Engineer: The target is a CheY-like response regulator receiver domain protein from Desulfatibacillum.

Target sequence: MDMPEILIIDDEKEICTIFKMTLERAGYSVRAAQDGDEGIRLLKEKPVDLLIVDIIMPDKDGIETIVETRKNSPHVKIMAVSGGGRISSNEYLRMAKTLGANVTLEKPVTRDVLLSTVKELLG

Starting binder: MAKSRTGEPATKQDRRAIAELRRLIRDAEELLEEAKKTDDKEKVQRIGLKLHRQLVRIKRQSPYEEVDELIEELAKLLADIFEAIA

Structure prediction before any mutation:
Amino acid sequence: MDMPEILIIDDEKEICTIFKMTLERAGYSVRAAQDGDEGIRLLKEKPVDLLIVDIIMPDKDGIETIVETRKNSPHVKIMAVSGGGRISSNEYLRMAKTLGANVTLEKPVTRDVLLSTVKELLG
Amino acid sequence: MAKSRTGEPATKQDRRAIAELRRLIRDAEELLEEAKKTDDKEKVQRIGLKLHRQLVRIKRQSPYEEVDELIEELAKLLADIFEAIA
């Protein structure tokens, strides 16, 4: 009956736009924040079924965002995404999984992988 | 985005970042040992997150090859720390 609610936290506007469009076409209700503080505020304002969070953001610690979400909203599913920059994603994905992410993905995330992963998480 | 400088002399800022990262690595090594024997997992997690915030700050400020190498070492220690208290 209710549409699943997804929040995207990623400082890259193009990523937010592509993910939001892809997921809305698939029938999800999607909000996006490009600022981690805004993302945390949005999590507190309205129930979220799935958080998609970039764990390597220059201005906000995505690892800390996962920890805060697990503490404050323990039933929210968490997909952690890590950019494949010069610095290895492996250790960040390990941290995210250990600290409460339900799934971890390395960028770039294709539309098919995004959709199938979200479907698996939300059932 | 931009690659770290290589083959150039370290600036004063690069040397400060290197010294700070070496101290943070020593702190992380001590925290890992504490994580193996403490029952106060919340304290260890809190301190580990503070170390991670410093890692993120330094990464942004000092794109230099030796800085990147130390950041990778610290990230590995932090992953080990969080796994030890999981």
């Amino acid at each position: 009956m209710d549409m699943p609610e997804i929040l995207i936290i990623d400082d890259e506007k193009e990523i937010c736009t592509i993910f939001k469009m892809t997921l809305e076409r698939a029938g999800y209700s999607v909000r996006a924040a490009q600022d981690g503080d805004e993302g945390i505020r949005l999590l507190k304002e309205k129930p979220v079924d799935l958080l998609i969070v970039d764990i390597i953001m220059p201005d906000k610690d995505g690892i800390e965002t996962i920890v805060e979400t697990r503490k404050n909203s323990p039933h929210v599913k968490i997909m952690a995404v890590s950019g494949g920059g010069r610095i290895s994603s492996n250790e960040y994905l390990r941290m995210a999984k250990t600290l409460g992410a339900n799934v971890t993905l390395e960028k770039p995330v294709t539309r098919d992988v995004l959709l199938s992963t979200v479907k698996e998480l939300l059932g | 985005m931009a690659k770290s400088r290589t083959g150039e002399p370290a600036t004063k800022q690069d040397r400060r970042a290197i010294a700070e990262l070496r101290r943070l690595i020593r702190d992380a090594e001590e925290l890992l040992e504490e994580a193996k024997k403490t029952d106060d997992k919340e304290k260890v997690q809190r301190i580990g997150l503070k170390l991670h915030r410093q890692l993120v700050r330094i990464k942004r400020q000092s794109p230099y090859e030796e800085v990147d190498e130390l950041i990778e070492e610290l990230a590995k220690l932090l992953a080990d720390i969080f796994e030890a208290i999981a």

Analyst: Every structure and binding outcome here is computed rather than measured.

Engineer: Binder L49, in helix 2, rests against target V67. What does L49G do?

Analyst: Predicted affinity falls sharply. Glycine only grazes target E64, and new contacts elsewhere do not compensate. Losing leucine probably uncovers a hydrophobic patch and may loosen the helix.

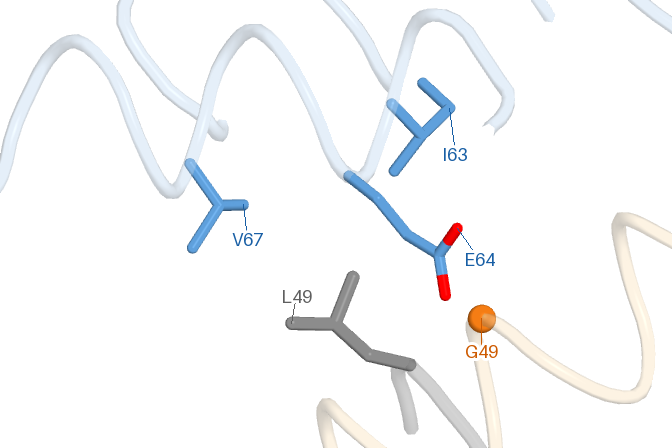
L49G is shown near target I63, E64 and V67, with the old side chain gray, the new orange and target residues blue. In every panel, a dashed line is a polar contact in that particular model; some don't hold up in repeat predictions, and the text doesn't count them.

Engineer: Binder K3 has no steady partner, E72 contacts target I87 and S88, and A75 meets target E91. What about K3D+E72N+A75H?

Analyst: There is a large fall in predicted affinity. D3 stays free, and N72 keeps a hydrogen bond to target S88's backbone but loses I87. H75 reaches target E91, Y92 and M95. It may crowd a spot suited to alanine, though no mutation is isolated.

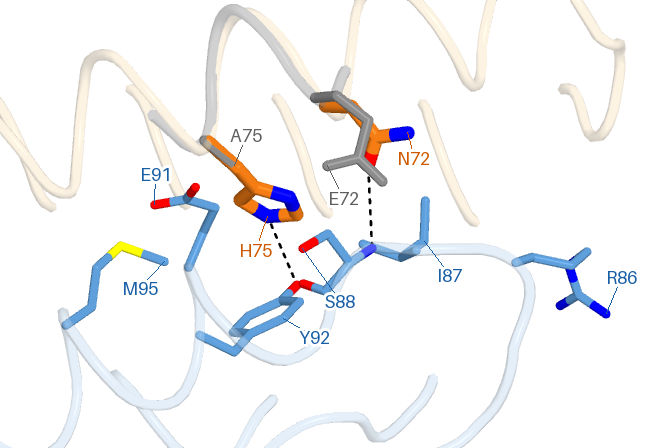
A75H and E72N appear with target I87, S88, E91, Y92 and M95.

Engineer: And R60F, where arginine skims target P58 and D59?

Analyst: Predicted affinity holds level, so it is not kept. The ring covers target I56, M57 and P58, but contacts lost elsewhere may offset that.

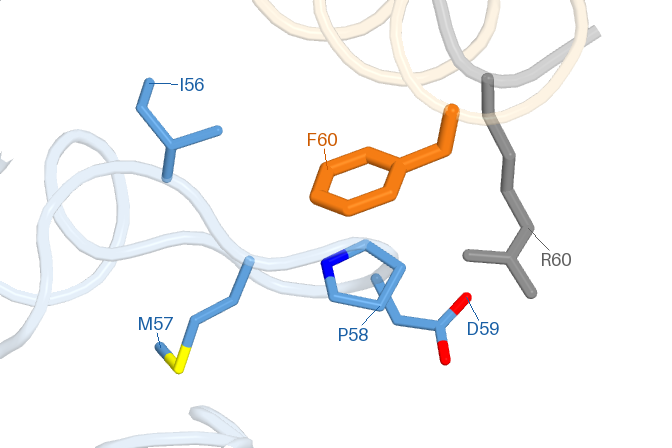
R60F is shown beside target I56, M57, P58 and D59.

Engineer: The binder's loop residue S4 hydrogen-bonds to target R86. How does S4Q fare?

Analyst: Predicted affinity hardly moves. Glutamine leans against R86 instead, suggesting the hydrogen bond is replaceable.

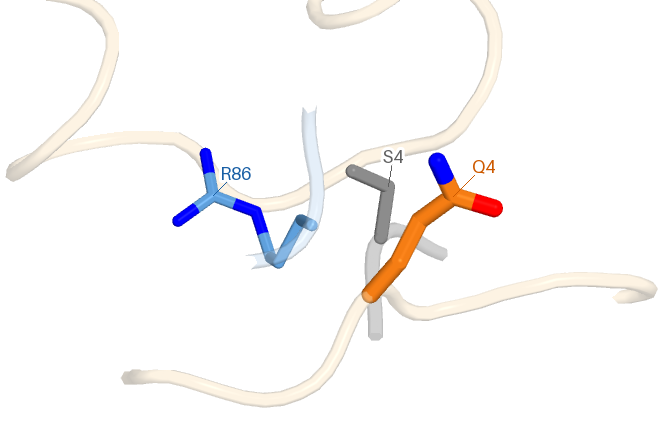
S4Q is shown with target R86.

Engineer: E72R reverses a helix 3 charge beside target I87 and S88. What happens?

Analyst: Predicted affinity is about the same. Arginine only brushes target R86 and S88, so glutamate's contacts seem dispensable.

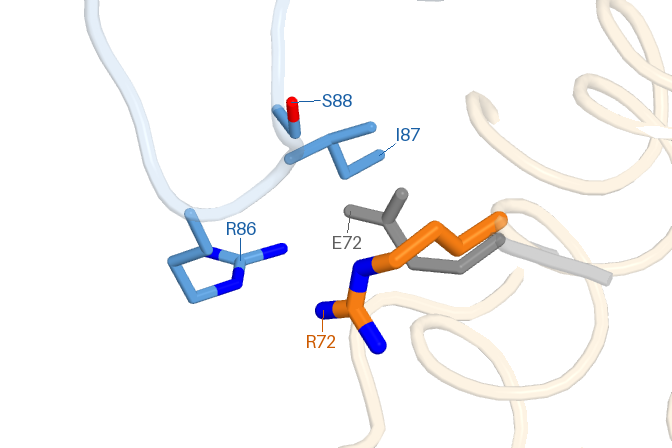
E72R appears with target R86, I87 and S88.

Engineer: Binder Q45 grazes target V67 and L99, L55 skims target Y92, and D80 forms a salt bridge with target R94. What of Q45H+L55E+D80W?

Analyst: Predicted affinity falls. H45 settles against V67 and E55 hydrogen-bonds to Y92, but W80 gives up the bridge. That loss, or partly burying E55's charge, could be responsible.

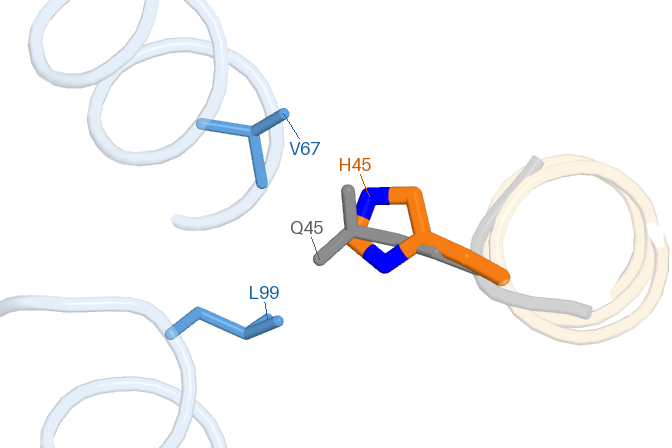
Q45H is shown near target V67 and L99.

Engineer: What if the leucine against target V67 becomes methionine, L49M?

Analyst: That leaves predicted affinity essentially unchanged. Methionine spans target I63, E64 and V67, probably preserving the hydrophobic cover. The starting binder remains the working design.

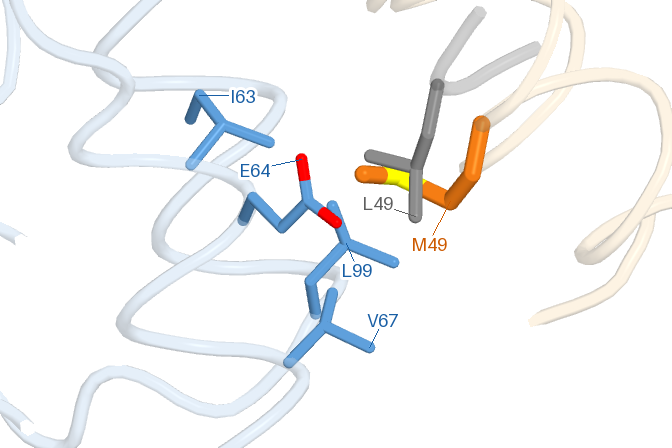
L49M appears with target I63, E64, V67 and L99.

Engineer: Binder K3 is free, while K59 and R60 lightly touch the target loop, at I56 and at P58 and D59 respectively. What does K3P+K59Q+R60F give?

Analyst: Predicted affinity rises, and this becomes the working design. Q59 meets target I87 and hydrogen-bonds to Y92, while F60 covers target I56, M57 and P58. P3 grazes target R86, which gains contacts with binder M1, A2 and S4. R60F alone is neutral, so the gain probably needs Q59's new contacts or a proline-stiffened loop, perhaps together with the ring.

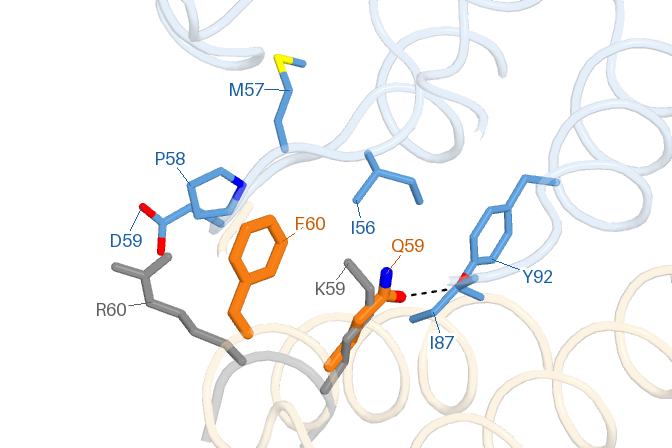
K59Q and R60F are shown with target I56, M57, P58, I87 and Y92.

Engineer: On that background, how does L49H fare in place of the leucine on target V67?

Analyst: Predicted affinity falls steeply. Histidine makes only glancing contact with target I63, E64 and V67. Taken with glycine and methionine, this suggests the site needs a sizeable, adaptable nonpolar side chain.

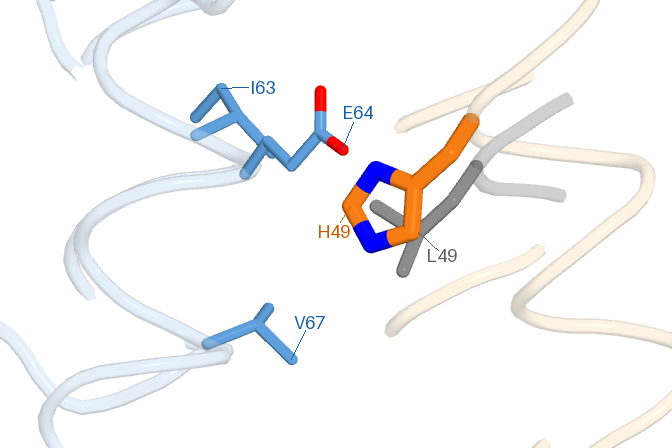
L49H appears beside target I63, E64 and V67.

Engineer: Binder A2's backbone hydrogen-bonds to target R86, D27 has no steady partner, and R53 pairs with target E64. What about A2N+D27E+R53K?

Analyst: No real change in predicted affinity follows. N2 keeps the backbone bond, E27 stays off the target, and K53 retains the salt bridge, so the relevant chemistry seems conserved.

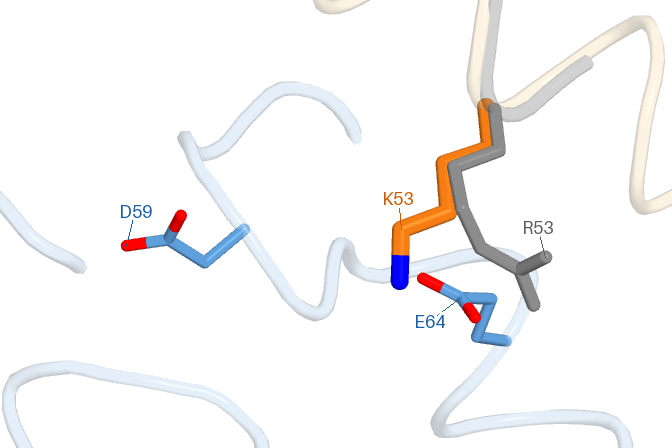
R53K is shown with target D59 and E64.

Engineer: And R46Q, at a helix 2 position with no lasting target contact?

Analyst: Predicted affinity stays put. Glutamine finds no partner either, which probably explains it.

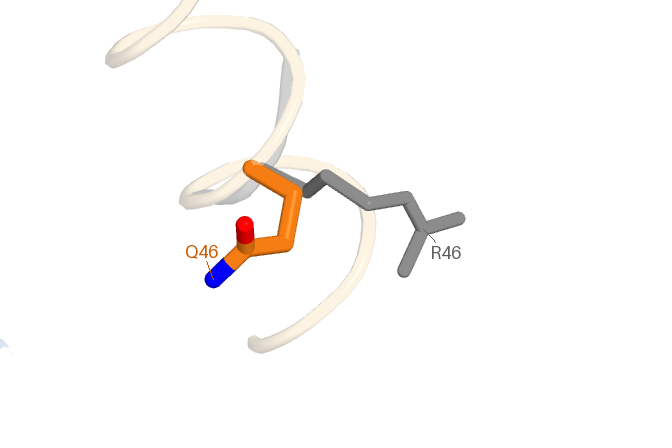
R46Q is shown with no target residue close enough to draw.

Engineer: Binder K76 lies against target E91. Does K76Q matter?

Analyst: Not appreciably for predicted affinity. Glutamine keeps that contact, so the positive charge appears unnecessary.

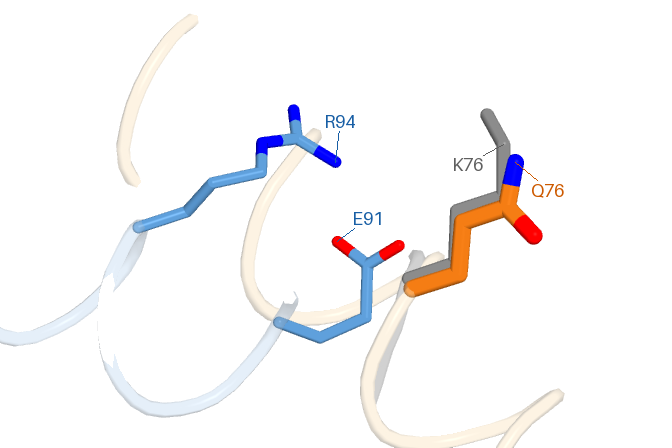
K76Q appears with target E91 and R94.

Engineer: Binder A75 now sits against target E91 and Y92. What does A75P do?

Analyst: This round brings a steep fall in predicted affinity. Proline touches the same residues, so those contacts do not explain it. Lacking a backbone amide hydrogen, it may distort helix 3.

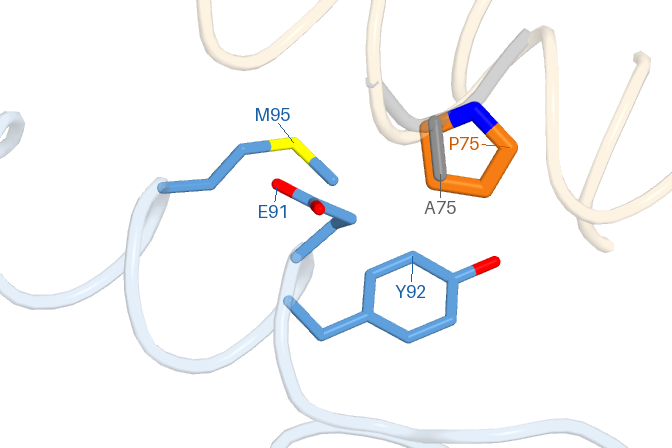
A75P is shown near target E91, Y92 and M95.

Engineer: Binder M1 and S4 touch target R86, and E72 hydrogen-bonds to target S88's backbone. How about M1K+S4Q+E72S?

Analyst: Predicted affinity is much as before. Q4 still meets R86, while K1 merely skims target E12 and S72 target I87. The lost contacts seem to matter little.

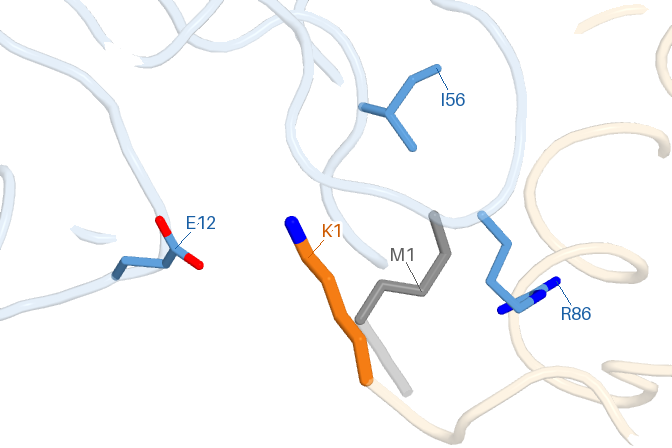
M1K appears with target E12, I56 and R86.

Engineer: Binder H52, in helix 2, hydrogen-bonds to target D61 and touches I63. What comes of H52F?

Analyst: Predicted affinity rises, and F52 joins the working design. It nestles among target I55, D61, I63, Y92 and M95. Filling this largely hydrophobic pocket probably outweighs the lost hydrogen bond.

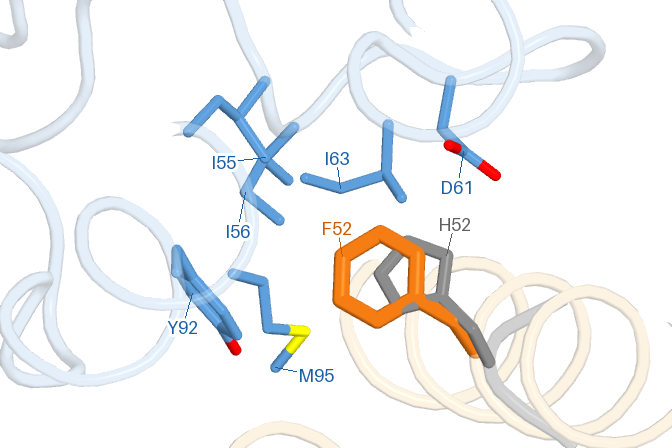
H52F is shown among target I55, D61, I63, Y92 and M95.

Engineer: What about R53K alone, at the salt bridge to target E64?

Analyst: Predicted affinity is steady, so arginine stays. Lysine keeps the bridge and adds a hydrogen bond to target D59's backbone. Either positive side chain seems to serve.

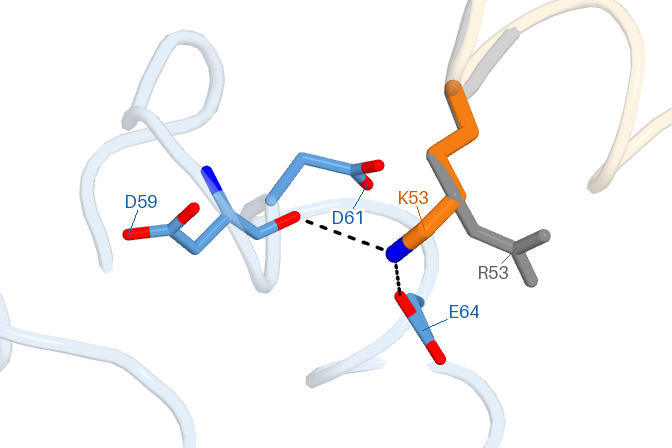
R53K appears with target D59, D61 and E64.

Engineer: And S4Y, replacing the serine hydrogen-bonded to target R86?

Analyst: Little happens to predicted affinity, and serine stays. Tyrosine lies against R86, as glutamine does, suggesting a tolerant position.

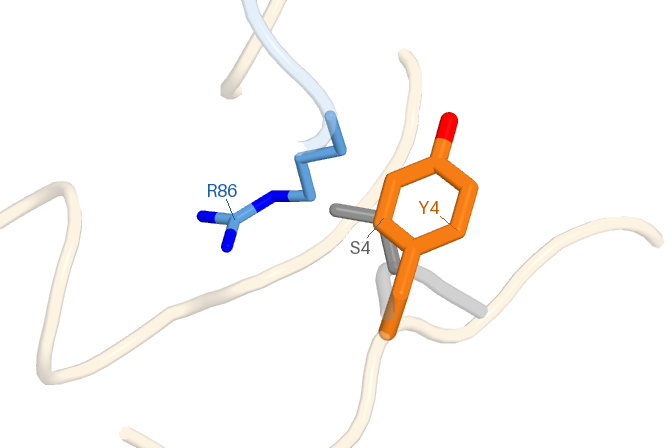
S4Y is shown beside target R86.

Engineer: Which design is best overall?

Analyst: The one carrying K3P+H52F+K59Q+R60F. Its predicted affinity is far above the start's, and its interface is modelled with confidence.

Final binder: MAPSRTGEPATKQDRRAIAELRRLIRDAEELLEEAKKTDDKEKVQRIGLKLFRQLVRIQFQSPYEEVDELIEELAKLLADIFEAIA

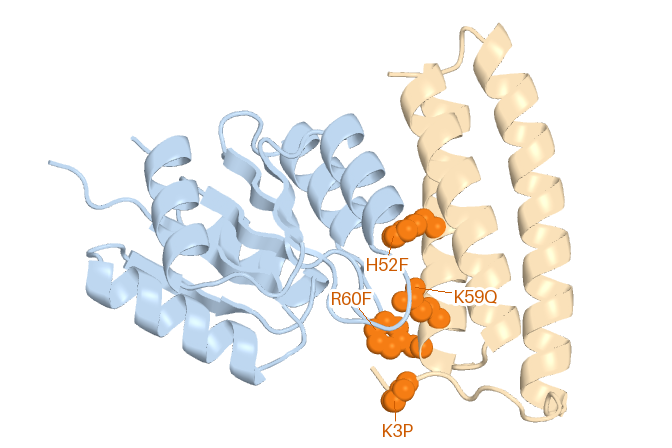
The final complex shows the target in pale blue and the binder in pale orange, with side chains that differ from the start as orange spheres.

Engineer: What does this target want from a binder?

Analyst: The predictions favor a hydrophobic face on helix 2: leucine or methionine at 49 against target V67, and phenylalanine at 52 in the pocket around target I63, Y92 and M95. As a set with P3, they also favor Q59 hydrogen-bonding to target Y92 and F60 covering the target loop from I56 to P58.

On helix 3, the models place nonpolar L78 and F82 against target M95, acidic D68 against target R86, and acidic D80 and E83 against target R94, though none is tested alone. Small, helix-friendly alanine appears to suit position 75. Binder positions 4, 46, 72 and 76 tolerate change, and 53 accepts arginine or lysine.

The predictions argue against glycine or histidine at 49 and proline at 75. Histidine at 75, glutamate at 55 and tryptophan at 80 are suspect too, but only on the evidence of combined mutations.